Biochemist: The target is a CENP-V/GFA domain-containing protein from leotiomyceta.

Target sequence: MSTPEQEDIKRTFHGSCHCKFITYTVAIPQSRLDNPRAGRCNCTICLKQGYTGIRLPRSDFHLISLSSFSECKDYRMNPEHNVHKYFCGTCGIHVAAEGSFEWKGETIEFFQFNVVTLEQPQEGLDLSQWKMCYTDGRHNKFENIRDDAPWPGGVL

Starting minibinder: QSDSGLSAKERLQRAMAEAEKALDNGEEVSDEFIMYVPMEYEDFLWDAEASEEEKERARRRILRIAERFREAKARRQ

Structure prediction before any mutation:
């Protein structure tokens, strides 16, 4: 009997802001769900947003109630940077962020979303099983990632 | 966003190699790019297939890259 080729099958989940103005689906690879983790950074914006989340390709995230993020509020911390932090203007919930930066003529894009906006309960998704990874963004040391304790500087 | 068909390990190795090449050649590495390498590193750390030994090797390598980047930046100021 031959061994099946490994395949990174994705599972689809639903999420929303509290008032349901922003609703979405997201596809998460089973490999991420088998050892689930979310990131917390101790930088000021992440602390104040209560952001807990993961990065994944933008193509795996699908708005349902809106046709685009232009229909919700967009906080631009620095107008010179292409970084967008999307939130609901009615209930205030931060749902997702995206942006890009340049390196040697290449545009590097990123997309991330706040996993606490995933609906619970959902079959195959139990956020209480997720572990935290802590990043020292307050000191711009984003390579400093650990899972045993927060970095000094104020993340819970 | 990942390239189609590349594993988390492959993406991290490419990102680290690109950063090392730029540093080896004395090229300016922008502050935005140092965000890129740690981003791929975080994704690799979450990879269920990565062994603890592989994670430790990656950790040492990225910490050295970060040190070199900060030293190079300090010399320009």
């Amino acid at each position: 009997m031959s061994t099946p080729e490994q395949e990174d099958i994705k599972r689809t989940f639903h999420g929303s802001c509290h008032c349901k103005f922003i609703t979405y689906t997201v596809a998460i690879p089973q490999s991420r769900l088998d050892n689930p983790r979310a990131g917390r950074c101790n930088c000021t914006i992440c602390l104040k947003q209560g952001y807990t989340g993961i990065r994944l390709p933008r193509s795996d995230f699908h708005l349902i109630s809106l046709s685009s993020f232009s229909e919700c509020k967009d906080y631009r911390m620095n107008p010179e940077h292409n970084v967008h932090k999307y939130f609901c203007g009615t209930c205030g919930i931060h749902v997702a962020a995206e942006g890009s930066f340049e390196w040697k003529g290449e545009t590097i894009e990123f997309f991330q979303f706040n996993v606490v906006t995933l609906e619970q309960p959902q079959e195959g998704l139990d956020l209480s099983q997720w572990k935290m990874c802590y990043t020292d963004g307050r000191h711009n040391k984003f390579e400093n990632i650990r899972d045993d304790a927060p970095w000094p500087g104020g993340v819970l | 966003q990942s390239d189609s068909g590349l594993s988390a390990k492959e993406r991290l190795q490419r990102a680290m190699a690109e950063a090392e090449k730029a540093l080896d050649n004395g090229e300016e590495v922008s502050d935005e790019f140092i965000m890129y390498v740690p981003m791929e590193y975080e994704d690799f750390l979450w990879d269920a297939e990565a062994s603890e030994e592989e994670k430790e090797r990656a950790r040492r390598r990225i910490l050295r890259i970060a040190e070199r980047f900060r030293e190079a930046k300090a010399r320009r100021q």

Structural biologist: All structures and binding changes here are computed predictions, not laboratory measurements.

Biochemist: What do E32D and M39F do in the binder's second helix?

Structural biologist: Predicted affinity decreases. Asp32 still touches target Phe101, while Phe39 keeps methionine's partners, target Arg55 and Phe110, and adds Phe101. These contacts don't explain the decline.

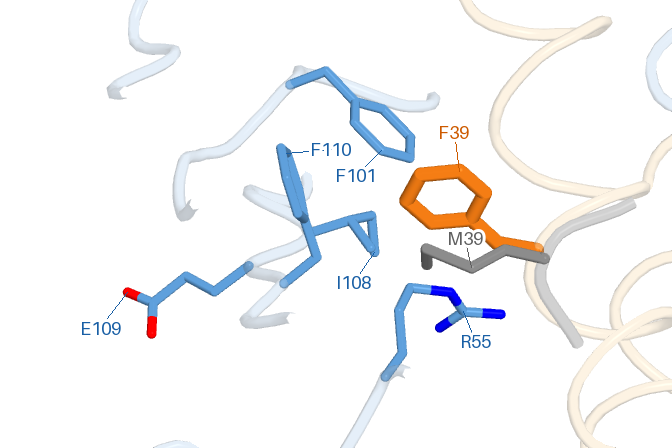
M39F near target Arg55, Phe101 and Phe110, with the old side chain gray, the new one orange and target residues blue. Each close-up shows one of several predicted models, with close polar atoms joined by dashes; the text goes by what most predictions agree on, which may be fewer bonds.

Biochemist: And F33Y, E42F and E49R?

Structural biologist: That mutant scores below the start. Position 42 trades a salt bridge with target Arg55 for packing against Gly39 and Cys133. Tyr33 loosens the contact with target Trp103, and Arg49 only grazes target Asp8.

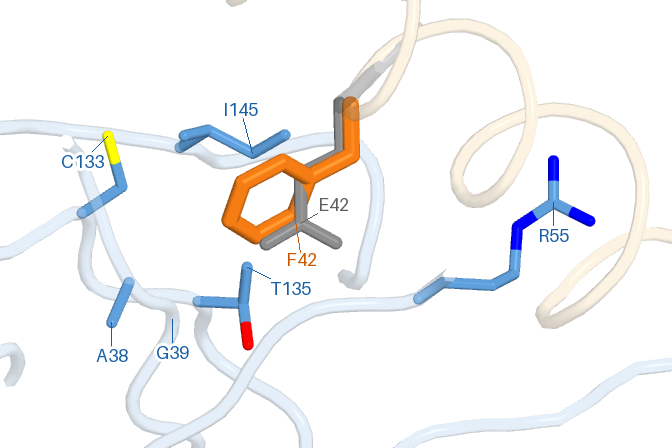
E42F among target Gly39, Arg55, Cys133 and Ile145.

Biochemist: What about E42F and E49R with W46T?

Structural biologist: Predicted affinity increases, making this the working design. Phe42 lies against target Ala38, Gly39, Cys133 and Ile145, a largely nonpolar patch suited to its ring. Thr46 hydrogen-bonds to target Arg32, Arg49 forms a salt bridge with target Asp8, and binder Ala48 pairs backbones with target Ser31. Removing the bulky tryptophan may let that binder loop settle closer.

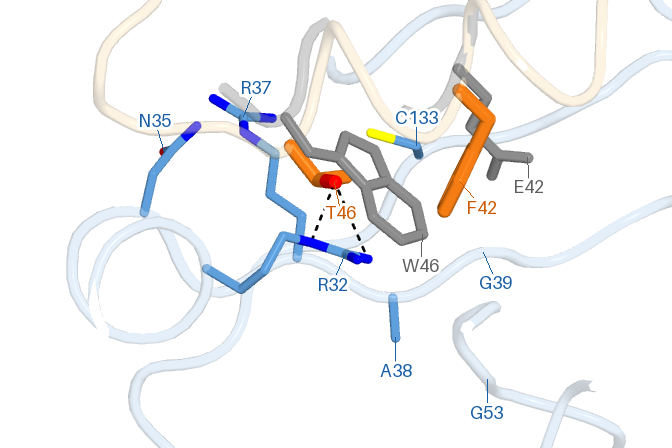
W46T and E42F with target Arg32, Arg37, Gly39 and Cys133.

Biochemist: How do E27Y, D43Q and L45F fare on that background?

Structural biologist: They underperform badly in silico. Phe45 reaches target Cys133 and Asp147, but salt bridges from binder Glu27 to target Lys104 and from binder Asp43 to target Arg55 disappear. The added packing may not repay those losses.

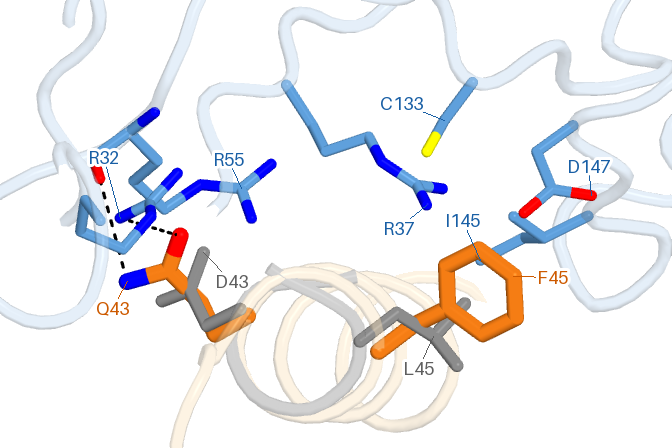
L45F and D43Q near target Arg55, Cys133, Ile145 and Asp147.

Biochemist: And D43E, L45E and R49H?

Structural biologist: Predicted affinity decreases sharply. Glu43 still pairs with target Arg55, but charged Glu45 leaves the target's nonpolar Ile145, and His49 loses the bridge to target Asp8. Binder Ala48's backbone bond goes too.

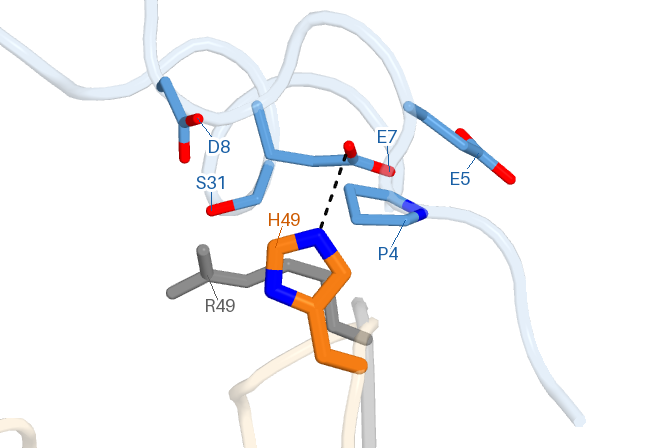
R49H near target Glu5, Asp8 and Ser31.

Biochemist: What happens with F33Y and I34F?

Structural biologist: The pair outperforms the working design in silico and is carried forward. In the second helix, Phe33 touched target Trp103, whereas Tyr33 also reaches Phe101 and Ile108, a hydrophobic cluster suited to an aromatic ring. Phe34 merely brushes target Glu143, though neither mutation can be credited alone.

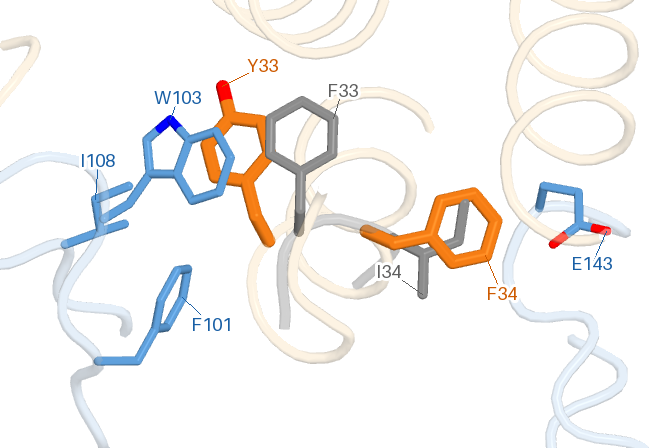
F33Y and I34F with target Phe101, Trp103, Ile108 and Glu143.

Biochemist: How about V29L, Y36F and F42L?

Structural biologist: Predicted affinity is essentially unchanged, so the working design stays. Leu29 leans more on target Trp103, and Phe36 keeps target Phe101 and Ile108, suggesting that tyrosine's hydroxyl is dispensable there. Leu42 gives up target Ala38 and Gly39 but retains Cys133 and Ile145.

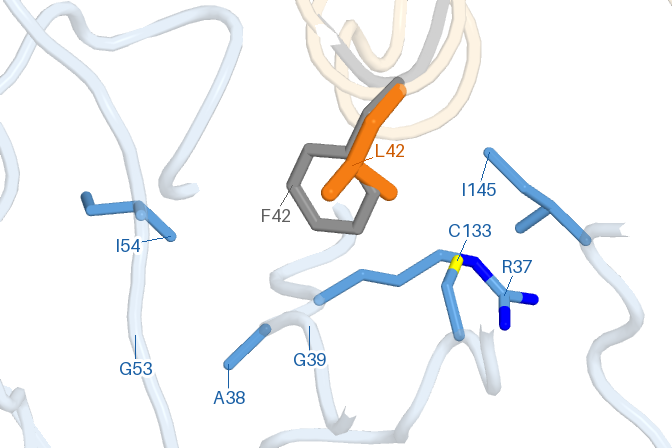
F42L beside target Ala38, Gly39, Cys133 and Ile145.

Biochemist: What do A48E and R70K do?

Structural biologist: This mutant is far inferior by the score. Glu48 loses alanine's contacts with target Ser31 and Asp34, perhaps because a larger, acidic residue fits poorly beside aspartate. In the third helix, Lys70 preserves the salt bridge to target Glu143 but lacks arginine's hydrogen bond to the target's Asn140 backbone.

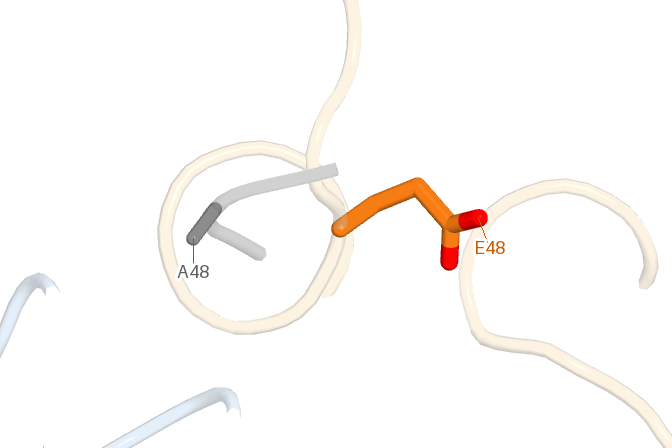
A48E, with the old binder overlaid on the new pose and no target residue near enough to draw.

Biochemist: And F42E, R49K and L63S?

Structural biologist: They score below the working design, and the binder shifts. Glu42 regains target Arg55 at the expense of most of the ring's packing. Lys49 misses target Asp8 despite keeping the charge, and Ser63 loses only faint contacts.

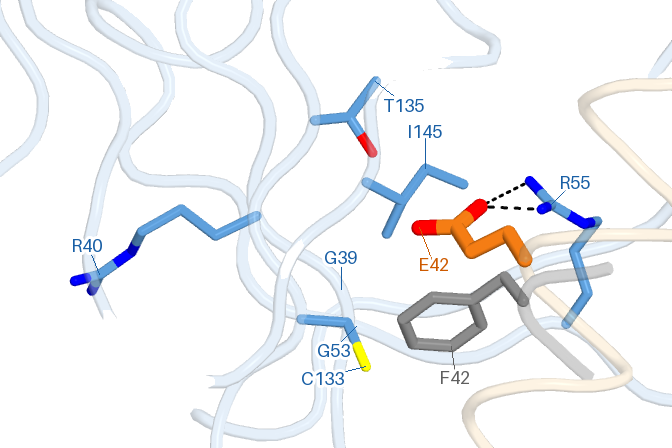
F42E among target Gly39, Arg55, Cys133 and Ile145.

Biochemist: What of E18Y, V29Y and M39Q?

Structural biologist: There is a large decrease in predicted affinity. Both tyrosines rest against target Trp103, but Gln39 loses target Phe110 and binder Tyr33 loses target Ile108. A polar amide may be a poor substitute for methionine beside that phenylalanine.

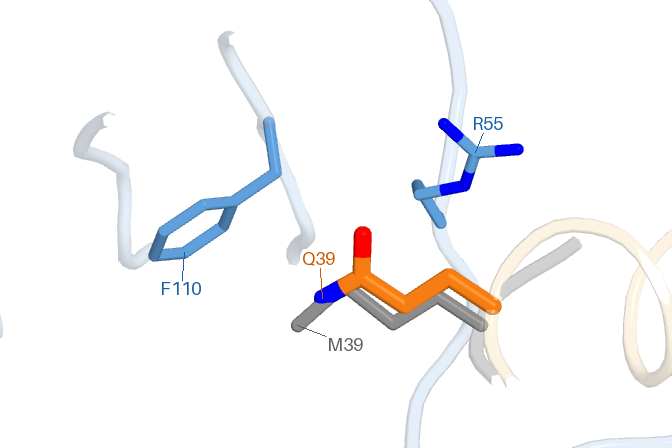
M39Q beside target Arg55 and Phe110.

Biochemist: How do E18W and D47Y compare?

Structural biologist: They underperform in silico. Both positions were marginal contacts; now Trp18 meets target Trp103, and Tyr47 hydrogen-bonds to target Arg32 and Arg37. However, binder Leu45 loses its backbone bond to target Asn35, so the added bulk may disturb the existing fit.

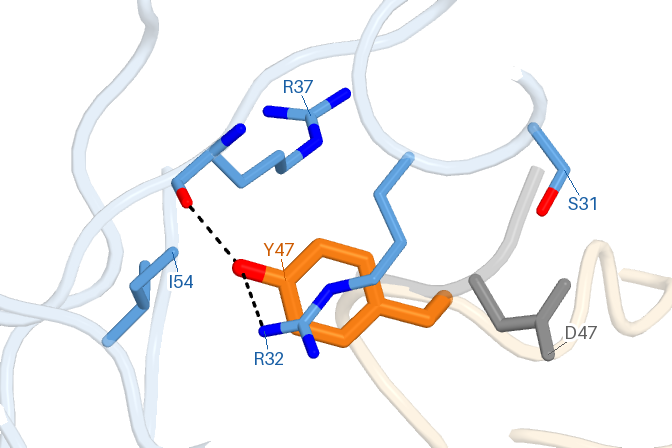
D47Y near target Ser31, Arg32 and Arg37.

Biochemist: And Y33H, F42Y and A48Q?

Structural biologist: That mutant scores far below the working design. His33 and Tyr42 gain hydrogen bonds to the target backbone, but His33 leaves target Phe101 and Ile108, and Gln48 loses the backbone pairing with target Ser31. Either loss could matter.

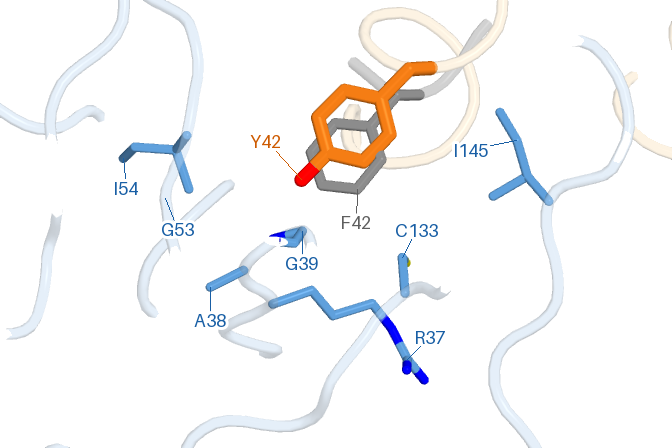
F42Y beside target Gly39, Cys133 and Ile145.

Biochemist: What follows from E40K, L45Q and A48G?

Structural biologist: Predicted affinity decreases, and the binder repositions. Reversing the charge at 40 removes a salt bridge to target Arg55. Gln45 keeps target Ile145 but not the bond to Asn35, and Gly48 hardly reaches target Ser31, possibly because glycine loosens the loop.

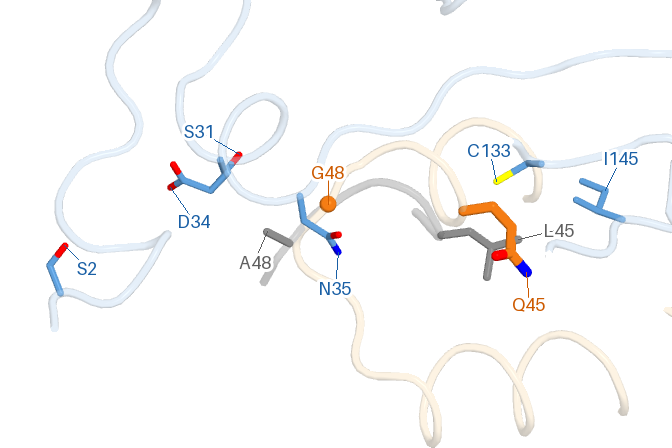
A48G and L45Q with target Ser31, Asp34, Asn35 and Ile145.

Biochemist: How about E27D, E32W and E40P?

Structural biologist: By the score, they are markedly inferior. Asp27 keeps the bridge to target Lys104, and Trp32 adds target His81, but Pro40 loses target Arg55. Proline may also distort the binder's second helix, which carries most of the interface.

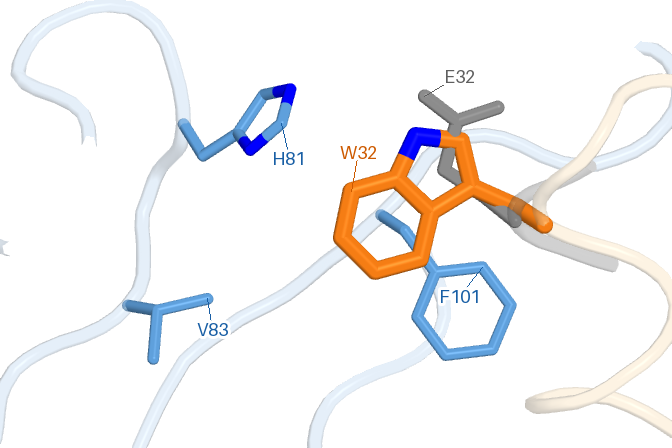
E32W near target His81, Val83 and Phe101.

Biochemist: What about the loop mutations E28K and A48S?

Structural biologist: They score about level with the working design and aren't kept. Position 28 skims target Trp103 either way. Small Ser48 preserves the backbone pairing with target Ser31 and adds hydrogen bonds to Ser31 and Asp34, without evident benefit.

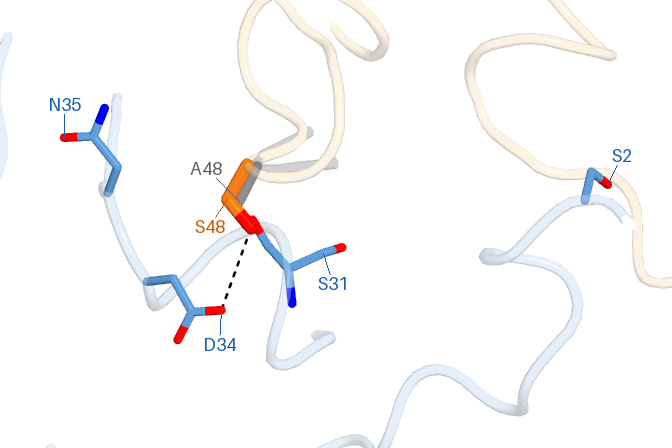
A48S beside target Ser31, Asp34 and Asn35.

Biochemist: And F34Y, L45F and R70Q?

Structural biologist: Predicted affinity decreases steeply. Tyr34 remains peripheral and Phe45 adds target Cys133, but neutral Gln70 loses arginine's links to target Asn140 and Glu143. That loss, or the extra bulk at 45, could be responsible.

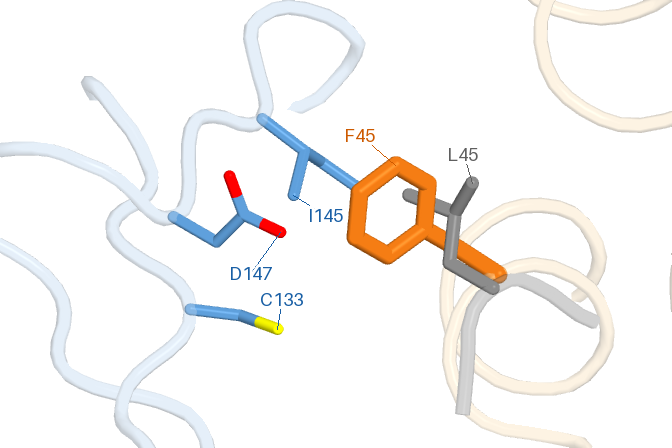
L45F near target Cys133, Ile145 and Asp147.

Biochemist: What do P38A, S51T and R75A do?

Structural biologist: This mutant is superior by the score and becomes the working design. Ala38 keeps target Phe142 and gives up Glu143, which binder Phe34 now contacts more fully. Positions 51 and 75 have no consistent target partner before or after. Replacing proline may steady the second helix, but the contacts alone don't explain the gain.

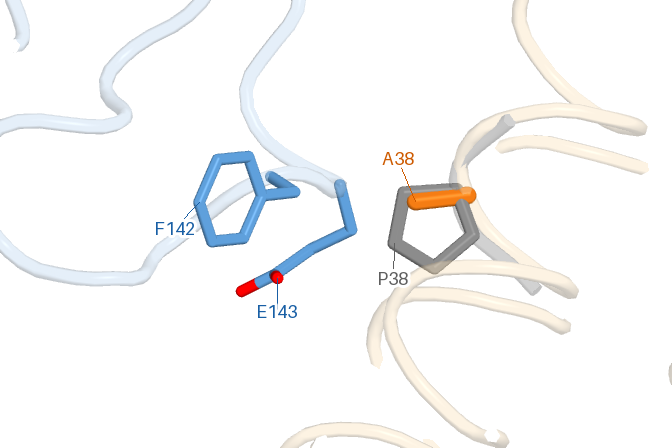
P38A beside target Phe142 and Glu143.

Biochemist: And E28K with A48S on this background?

Structural biologist: Again, predicted affinity holds about steady, and neither is kept. Lys28 stays at the fringe of target Trp103, while Ser48 retains the backbone pairing with target Ser31 and adds a hydrogen bond to it.

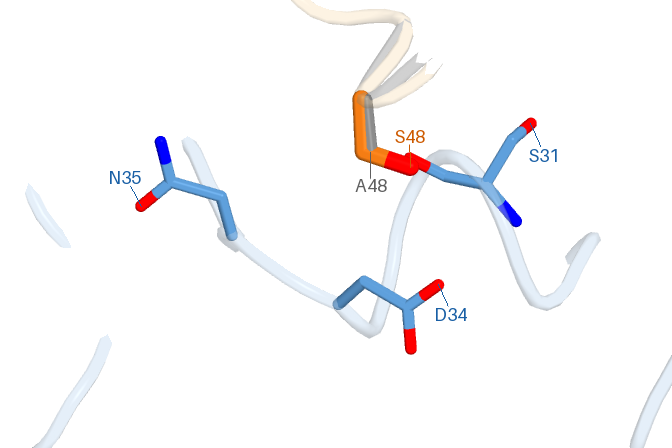
A48S with target Ser31, Asp34 and Asn35.

Biochemist: Which design is best overall?

Structural biologist: The one carrying F33Y, I34F, P38A, E42F, W46T, E49R, S51T and R75A. It scores far above the start, with a confidently predicted interface.

Its sequence: QSDSGLSAKERLQRAMAEAEKALDNGEEVSDEYFMYVAMEYFDFLTDARATEEEKERARRRILRIAERFREAKAARQ

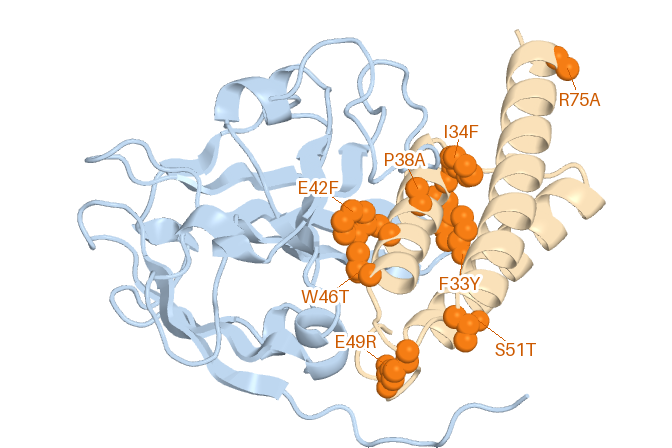
The final complex, with the target pale blue, the binder pale orange and side chains that differ from the start as orange spheres.

Biochemist: So what does this target want from a binder?

Structural biologist: The predictions favor a helix with a hydrophobic face: aromatic rings at 33 and 36 for the target's Phe101, Trp103 and Ile108 cluster, methionine at 39 for target Phe110, and phenylalanine or leucine at 42, with leucine at 45, for target Ile145. Alanine at 38 and threonine at 46 suit that helix.

Around it, they favor complementary charges: acids at 40 and 43 for target Arg55 and at 27 for target Lys104, and arginines at 49 and 70 for target Asp8 and Glu143. Alanine or serine at 48 maintains the backbone pairing with target Ser31.

Because the mutations come in groups, individual blame is an inference. Still, the predictions argue against glutamate, glutamine or glycine at 48, lysine or proline at 40, phenylalanine or polar residues at 45, and replacing either arginine, even with lysine. Extra aromatic contacts at the rim seem not to repay the interactions lost alongside them.